Arginines and exposed nonpolar side chains make conflicting demands on a binder, and this site on a bacterial HTH hxlR-type domain-containing protein had both. Target Arg50, Arg55, Arg56, Arg71, Arg81 and Arg90 offered positive charge, while Phe51, Val91 and a loop bearing Pro88 and Pro89 offered greasy surface. All structures and binding outcomes here were computed, and none came from an assay.

Target sequence: MGTFDERRLFEEWVAVHGRDCPSRTVIEVLANKWALYVLGAIRRYERPMRFSELRRLLDGITQKMLTQTLRSLERDGLIRRDVYPTVPPRVEYGLTPLGVDVGRLTNAVAEWAVENVDQILASRSAFDEKAAEAVRPL

Starting design: MSKEEKEKEKLREEAFKLLVEAREKFLKNKSPENKEELETAVDYFIPASADNPDYKSEYIDEVFKLRDDYLSQ

Modelled complex:
Amino acid sequence: MGTFDERRLFEEWVAVHGRDCPSRTVIEVLANKWALYVLGAIRRYERPMRFSELRRLLDGITQKMLTQTLRSLERDGLIRRDVYPTVPPRVEYGLTPLGVDVGRLTNAVAEWAVENVDQILASRSAFDEKAAEAVRPL
Amino acid sequence: MSKEEKEKEKLREEAFKLLVEAREKFLKNKSPENKEELETAVDYFIPASADNPDYKSEYIDEVFKLRDDYLSQ
């Protein structure tokens, strides 16, 4: 069952003629780390989140990048933006049902990264040490 | 300017006024309640100014610096 689905997926959007496949454009959520981090943050805290909360959690994100990411996720129907009539008005972002569903994938990515980070860092260090030796005269 | 452009400008100006008020209140008394009001005002201002990123940009940078300094302490 899954084997046939994987072959079909490859043909639809990995091959050259698949560039215009609508499903391929959806995978861009997984290719955008800030989108993954935003979805993961809202999922982890299990409540609607404010811009300032998300910016605080996502070290290194700029205001512009977070704003663009939130707009993109809202446009894709993965989050919803709620405005409450307080003074000042309160704005919160929560997951839609579709956003909850894709959050399972983002969680799996994060779990894999945590489990494997030490091995990856060791590989990076070995690579960098070898590259530095290559430039030294003998 | 169009009616729609004037309405967007008015909303942006109103959001900025609320932000200024919240910042002034926080500077006078750095209580958790005033911190919360400042954060709420920022959260409202960001979408209201998204189409014009230069609108009051120097002031906004100082607001973010103020919040970052407070959080780091």

The 73-residue minibinder engaged the target mainly through its second helix, with some contacts from the first and third. Each step applied edits to the best design so far, which I call the reference, and was compared with it.

Step 1 was p.Glu36Trp + p.Glu37Asp + p.Asp43Pro, and the predicted binding outcome was a large loss. Binder Glu36 had formed salt bridges with target Arg50 and Arg90, Glu37 had rested on target Pro88, and Asp43 had paired with target Arg50, touched Phe51 and hydrogen-bonded to Ser52. The variant had no reliable pose. Removing those acids and putting proline in a helix were both plausible causes.

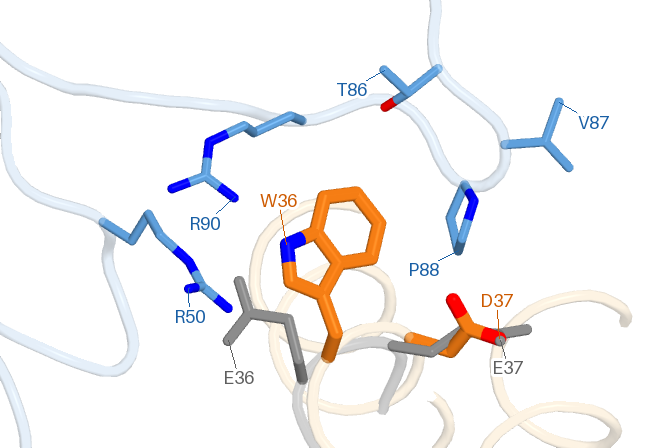
p.Glu36Trp + p.Glu37Asp overlaid on the reference pose near target Arg50, Pro88 and Arg90, with old side chains gray, new ones orange and target residues blue. Throughout, dashed lines are the polar contacts of just the one model drawn; only those that persist from model to model count as bonds in the text.

Step 2, p.Glu36Arg, was predicted to be affinity-reducing. It reversed the charge facing target Arg50 and Arg90, and the binder could no longer be placed with confidence. Trading salt bridges for repulsion was the likely reason.

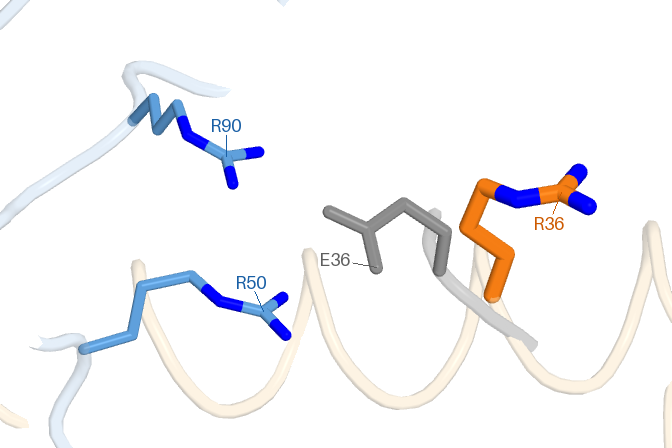
p.Glu36Arg beside target Arg50 and Arg90.

In step 3, p.Glu37Lys was computed to be neutral for binding, and the reference stayed. Lysine only grazed target Pro88, where glutamate had rested against it. The same helix thus tolerated a charge reversal one residue along, probably because Glu37 had no salt bridge to lose.

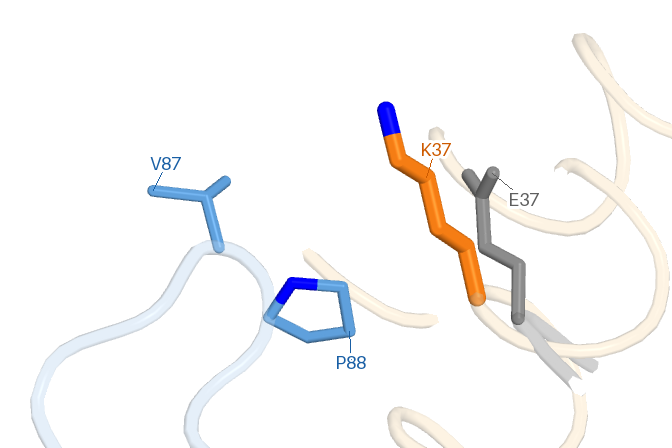
p.Glu37Lys near target Val87 and Pro88.

For step 4, p.Tyr44Glu, the predicted outcome was a large loss. The binder's tyrosine had lain against target Pro89 and Val91, and with glutamate no dependable pose emerged. However basic the site was overall, this nonpolar patch apparently suited a ring much better than a carboxylate.

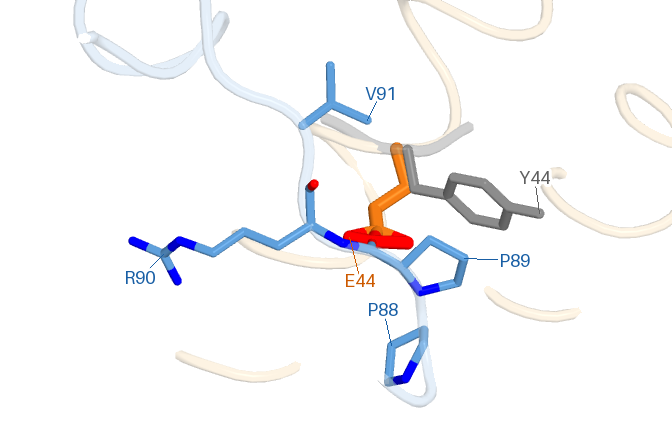
p.Tyr44Glu by target Pro88, Pro89, Arg90 and Val91.

Step 5, p.Ala41Glu, came out as strongly affinity-reducing in the prediction. The alanine methyl on the second helix had sat directly against target Pro88. The variant's placement was uncertain, but a longer, charged side chain would probably have been crowded there and poorly hydrated.

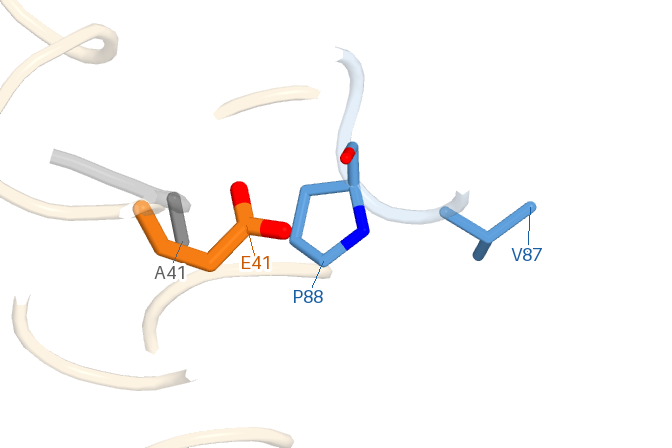
p.Ala41Glu overlaid on the reference pose by target Val87 and Pro88.

In step 6, p.Glu36Pro was predicted to be highly detrimental to binding and left no trustworthy pose. Like arginine, proline could not bridge to target Arg50 and Arg90. It also lacks a backbone NH and may have distorted the second helix, which could explain the larger penalty.

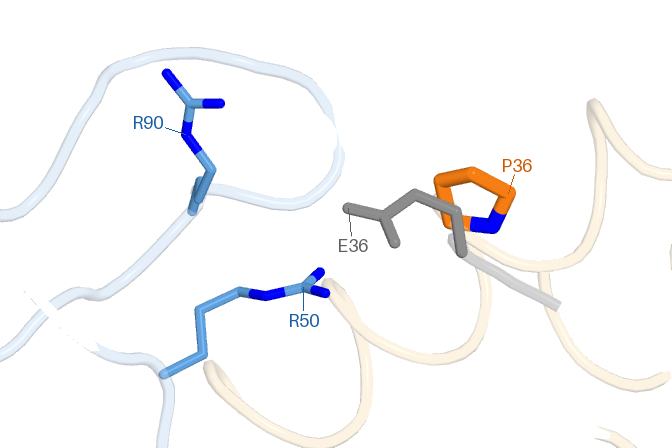
p.Glu36Pro beside target Arg50 and Arg90.

Step 7 combined p.Ala41Leu + p.Ile60Thr + p.Leu71Tyr, for a predicted loss. Besides the contact of binder Ala41 with target Pro88, it altered the third helix, where Ile60 and Leu71 had merely brushed target Gln63 and Arg56, respectively. The pose was unresolved. Crowding at 41 would fit step 5, although the edits could not be separated.

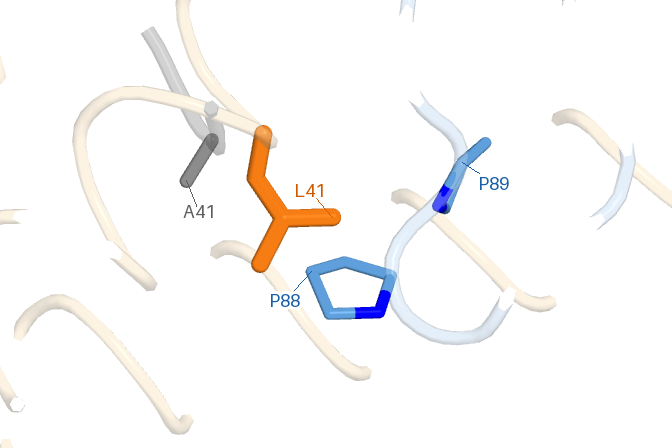
p.Ala41Leu near target Pro88 and Pro89.

Step 8, p.Glu36Arg + p.Tyr44Leu + p.Asp51Leu, was computed to be strongly affinity-reducing, with no convincing placement. It repeated the reversal facing target Arg50 and Arg90, removed the ring from target Pro89 and Val91, and took away the binder loop's salt-bridge partner for target Arg71. The drop exceeded that for p.Glu36Arg alone, suggesting that at least one leucine added to the damage.

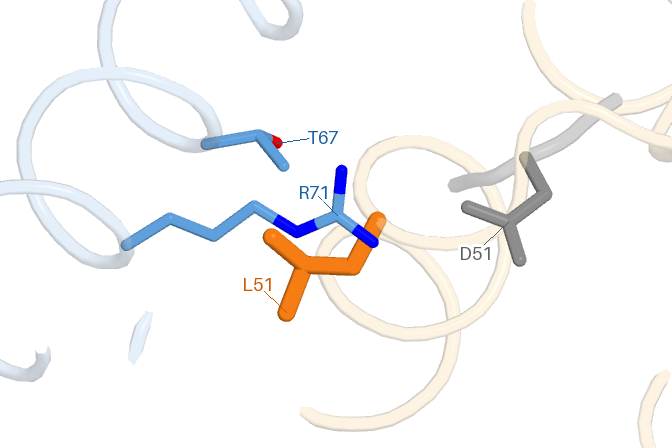
p.Asp51Leu overlaid on the reference pose near target Thr67 and Arg71.

In step 9, p.Asp43Gln + p.Ile46Leu was very detrimental to predicted binding. Binder Asp43 had bridged to target Arg50 and hydrogen-bonded to both the backbone and side chain of Ser52, while Ile46 had contacted target Phe51, Gln63 and Thr67. No firm pose remained. I suspected the longer, uncharged glutamine, but leucine's different branching may also have mattered.

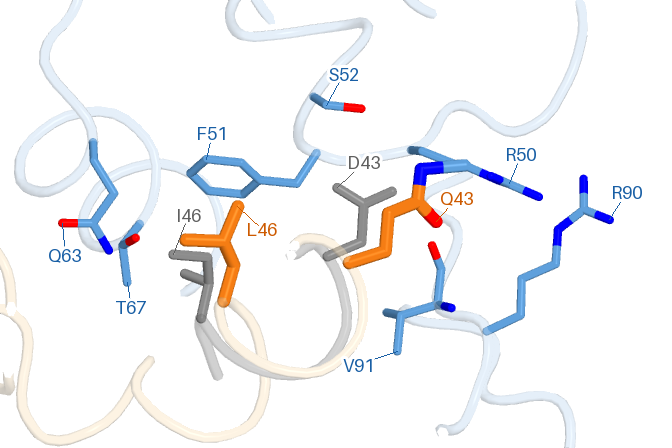
p.Asp43Gln + p.Ile46Leu among target Arg50, Phe51, Ser52, Gln63 and Thr67.

Step 10, p.Tyr44Met + p.Phe64Gln + p.Leu71Tyr, gave a large predicted loss and an uncertain pose. It removed the binder rings lying on target Pro89 and Val91 (Tyr44) and Gln63 (Phe64), and changed the marginal contact with target Arg56. Flexible side chains may have been poor substitutes for flat ones, though no edit was isolated.

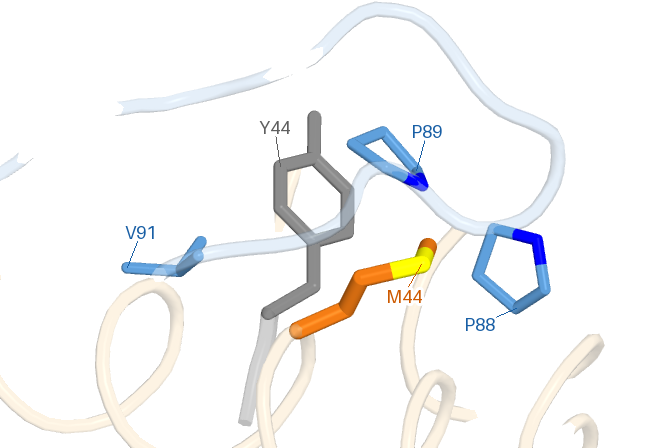
p.Tyr44Met overlaid on the reference pose by target Pro88, Pro89 and Val91.

Step 11, p.Leu18Ile + p.Ala41Tyr, was modelled as affinity-reducing. Binder Leu18 and Ala41 had met target Pro88 from the first and second helices, and the variant could not be positioned reliably. Limited room at 41 was again a reasonable inference, with the change at 18 confounding it.

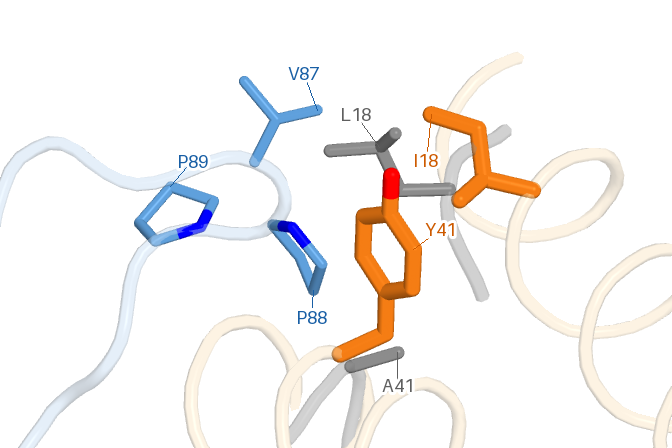
p.Leu18Ile + p.Ala41Tyr around target Val87, Pro88 and Pro89.

In step 12, p.Ile46Ala was predicted to be beneficial and became the reference. Alanine kept the contacts with target Phe51 and Gln63 but gave up Thr67, which binder Ala50 picked up. The smaller side chain may have let this end of the helix settle differently in this background, but the contacts did not clearly explain the gain.

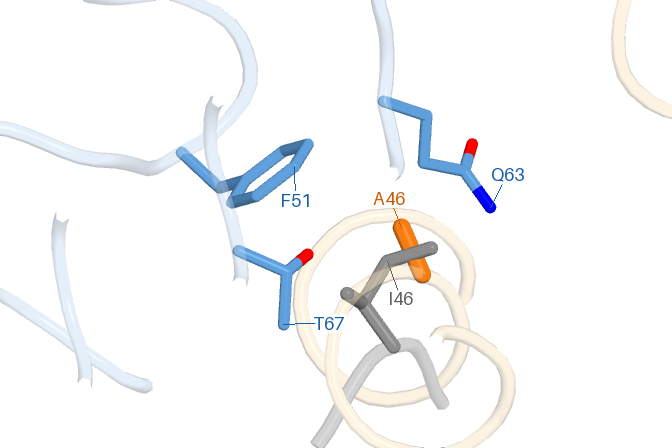
p.Ile46Ala facing target Phe51, Gln63 and Thr67.

Step 13, p.Thr40Ile + p.Ala46Val + p.Pro47Asp, produced a large predicted gain, and all its edits were carried forward. Binder Ile40 exchanged threonine's hydrogen bond to target Arg50 for nonpolar contact and stayed against Pro88 and Arg90. Val46 kept alanine's partners, target Phe51 and Gln63. Where proline had touched target Phe51, Asp47 formed salt bridges with target Arg71 and Arg81, made a backbone hydrogen bond with Arg71, and leaned on Arg81 and Val91.

Elsewhere, binder Glu39 replaced Glu36 as a partner of target Arg50 and settled against Ser52. Binder Phe64 reached target Arg55, while Ala50 slipped off Thr67. Pairing more arginines and covering their aliphatic stems probably helped, but no single edit could take the credit.

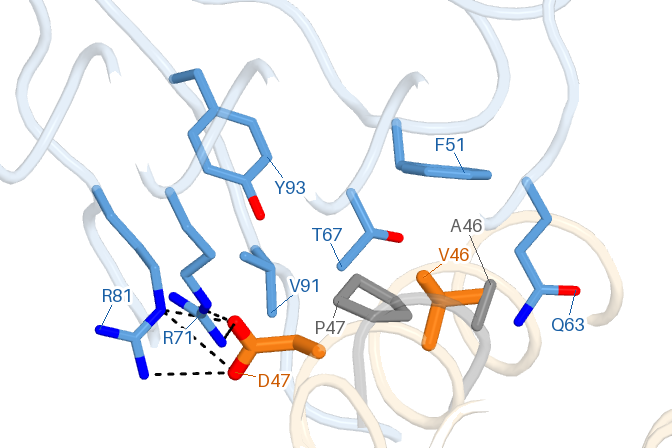
p.Ala46Val + p.Pro47Asp near target Phe51, Gln63, Arg71, Arg81 and Val91.

Step 14, p.Ala41Met + p.Tyr44Ile + p.Ala50Pro, was predicted to be strongly affinity-reducing and yielded no credible pose. Binder Ala41 and Tyr44 had covered target Pro88 and Pro89, whereas Ala50 had only skimmed target Thr67 and Arg71. The result fitted a preference for a small residue at 41 and a ring at 44, though proline may also have strained the binder's loop.

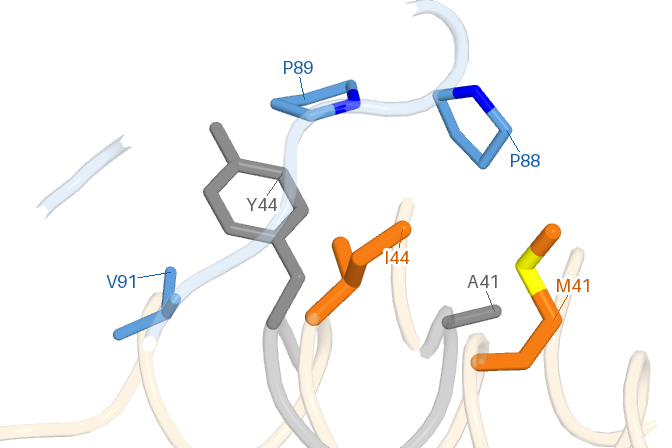
p.Ala41Met + p.Tyr44Ile against target Pro88, Pro89 and Val91.

In step 15, p.Ser72Ala was neutral for predicted binding and was not kept. Neither side chain, at the end of the binder's third helix, made lasting contact with the target.

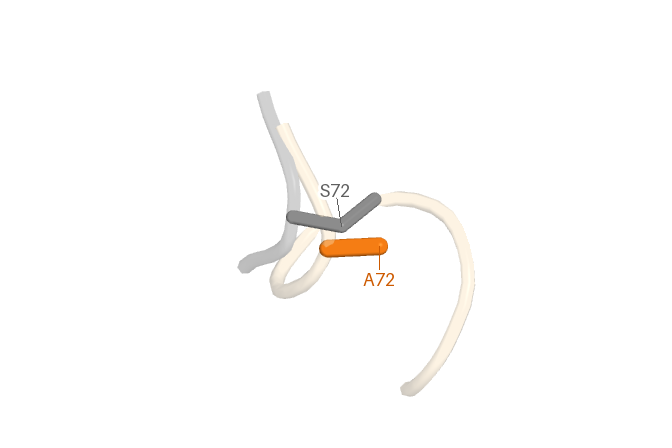
p.Ser72Ala, with no target residue close enough to draw.

For step 16, p.Leu18Met + p.Asp47Gln, the computed outcome was a large loss. Methionine lost leucine's contact with target Pro88. Glutamine gave up target Arg71, Arg81 and Val91, instead touching Phe51 and hydrogen-bonding to Tyr93. The pose shifted, with binder Ile40 leaving target Arg50 and binder Val46 leaving target Gln63. The new hydrogen bond apparently could not make up for the lost charge pairing and packing.

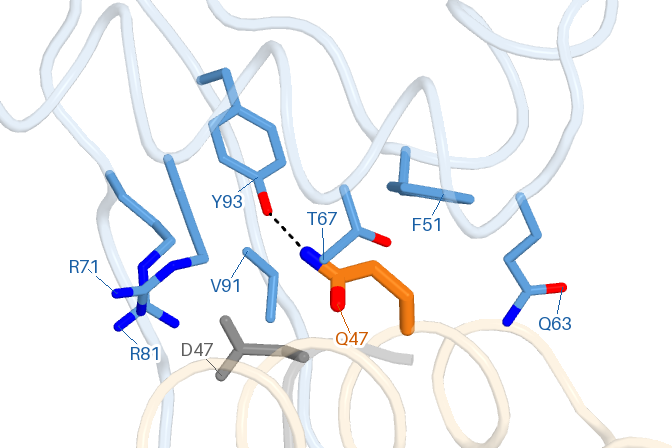
p.Asp47Gln among target Phe51, Arg71, Arg81, Val91 and Tyr93.

Step 17, p.Ala50Glu + p.Phe64His + p.Arg67Trp, was modelled as strongly affinity-reducing. Binder Glu50 gained a salt bridge to target Arg71 as Asp47 lost its bonds to that residue. His64 stayed on target Arg55 and added a hydrogen bond, but dropped phenylalanine's contact with Gln63. Trp67 rested on target Ser52, sacrificing arginine's hydrogen bond there while removing a like charge near Arg56. Binder Tyr44 also reached target Pro88. Several of these changes looked favorable, so the contacts did not account for the size of the loss.

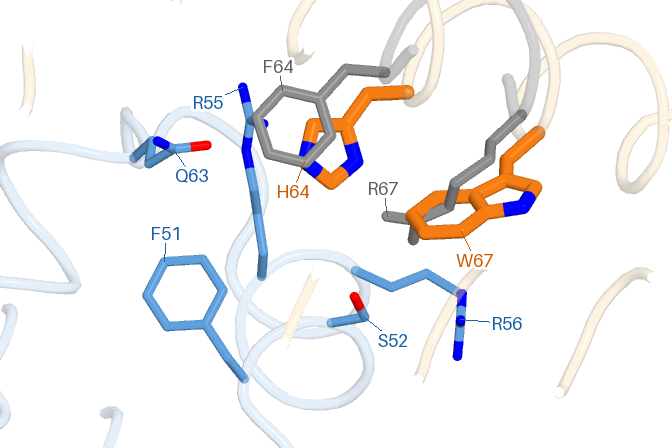
p.Phe64His + p.Arg67Trp near target Phe51, Ser52, Arg55, Arg56 and Gln63.

In step 18, p.Glu37Val + p.Val46Ile was computed to be beneficial and became the reference. Valine sat against target Pro88, which glutamate had by then only grazed, and isoleucine kept target Phe51 and Gln63. Better nonpolar coverage was a plausible reason, though neither edit was tried alone. Binder Asp47 lost its bonds to target Arg71, so those were apparently dispensable. The return of Ile46 also cautioned against reading step 12 as a general demand for a small residue.

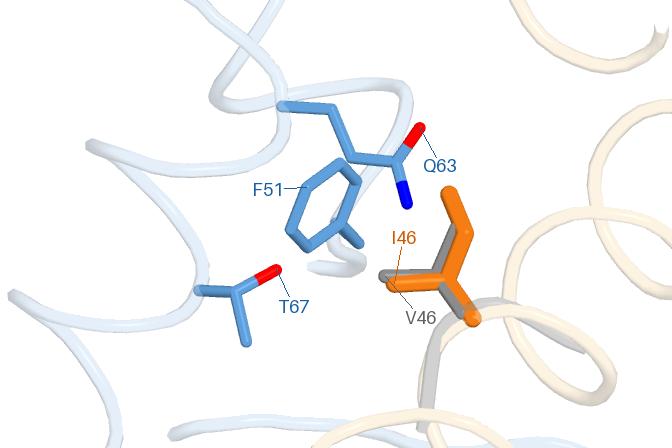
p.Val46Ile facing target Phe51, Gln63 and Thr67.

Step 19, p.Glu36Asp + p.Ile40Leu + p.Asp47Phe, gave a large predicted loss. The shorter acid at 36 no longer reached target Arg90, and Leu40 kept target Pro88 and Arg90 but lost Arg50. Phe47 lay across target Arg81, Val83 and Val91 without aspartate's salt bridge. Binder Asp43 moved from target Phe51 onto Arg50, and binder Pro53 left target Lys64. The lost salt bridges probably outweighed the added nonpolar surface.

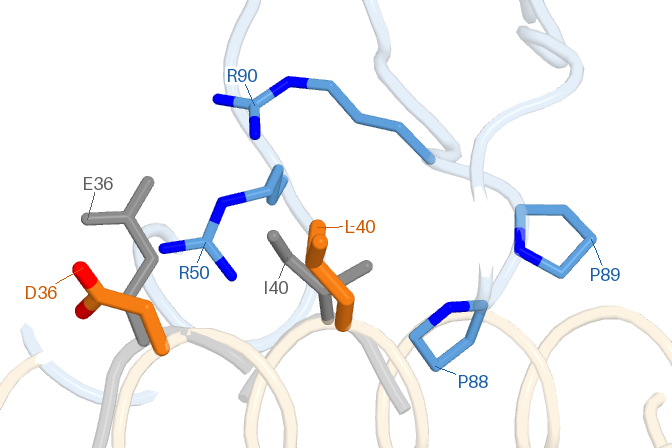
p.Glu36Asp + p.Ile40Leu by target Arg50, Pro88, Pro89 and Arg90.

The best design overall came from step 18 and differed from the start by p.Glu37Val + p.Thr40Ile + p.Pro47Asp. It was predicted to bind far better than the start, with a confidently modelled interface.

Final design: MSKEEKEKEKLREEAFKLLVEAREKFLKNKSPENKEVLEIAVDYFIDASADNPDYKSEYIDEVFKLRDDYLSQ

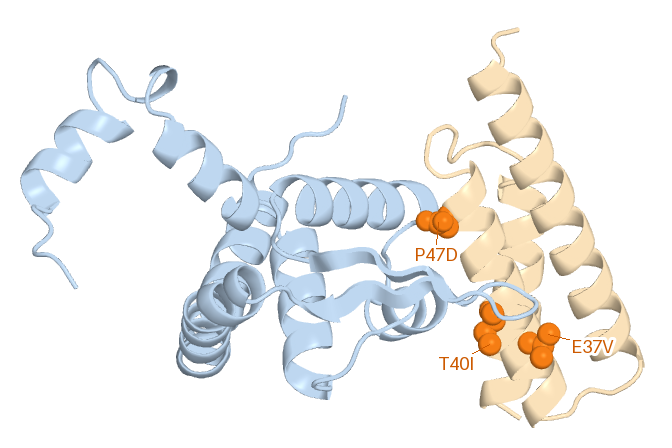
The final complex, with the target pale blue, the binder pale orange and side chains that differ from the start as orange spheres.

For this target, the predictions favored acids placed within reach of particular arginines: binder Glu36 for target Arg90, Glu39 and Asp43 for Arg50, and Asp47 for Arg81. Asp43 also hydrogen-bonded to target Ser52. Of these positions, only 36 was edited alone, and 39 was never varied.

Around target Pro88 and Pro89, they favored a close nonpolar fit, made from binder Leu18, Val37 and Ile40, a small Ala41 and an aromatic Tyr44. Binder position 46, facing target Phe51 and Gln63, accepted alanine, valine or isoleucine depending on context. In the third helix, binder Phe64 lay on target Phe51, Ser52 and Arg55, while Arg67 hydrogen-bonded to the Ser52 backbone despite the nearby positive charge of target Arg56.

The predictions argued most directly against arginine or proline at binder position 36 and glutamate at 41 or 44. With less certainty, because the edits came in groups, they also disfavored other bulky residues at 41, aliphatic replacements for Tyr44, and removing the acid at 43 or 47.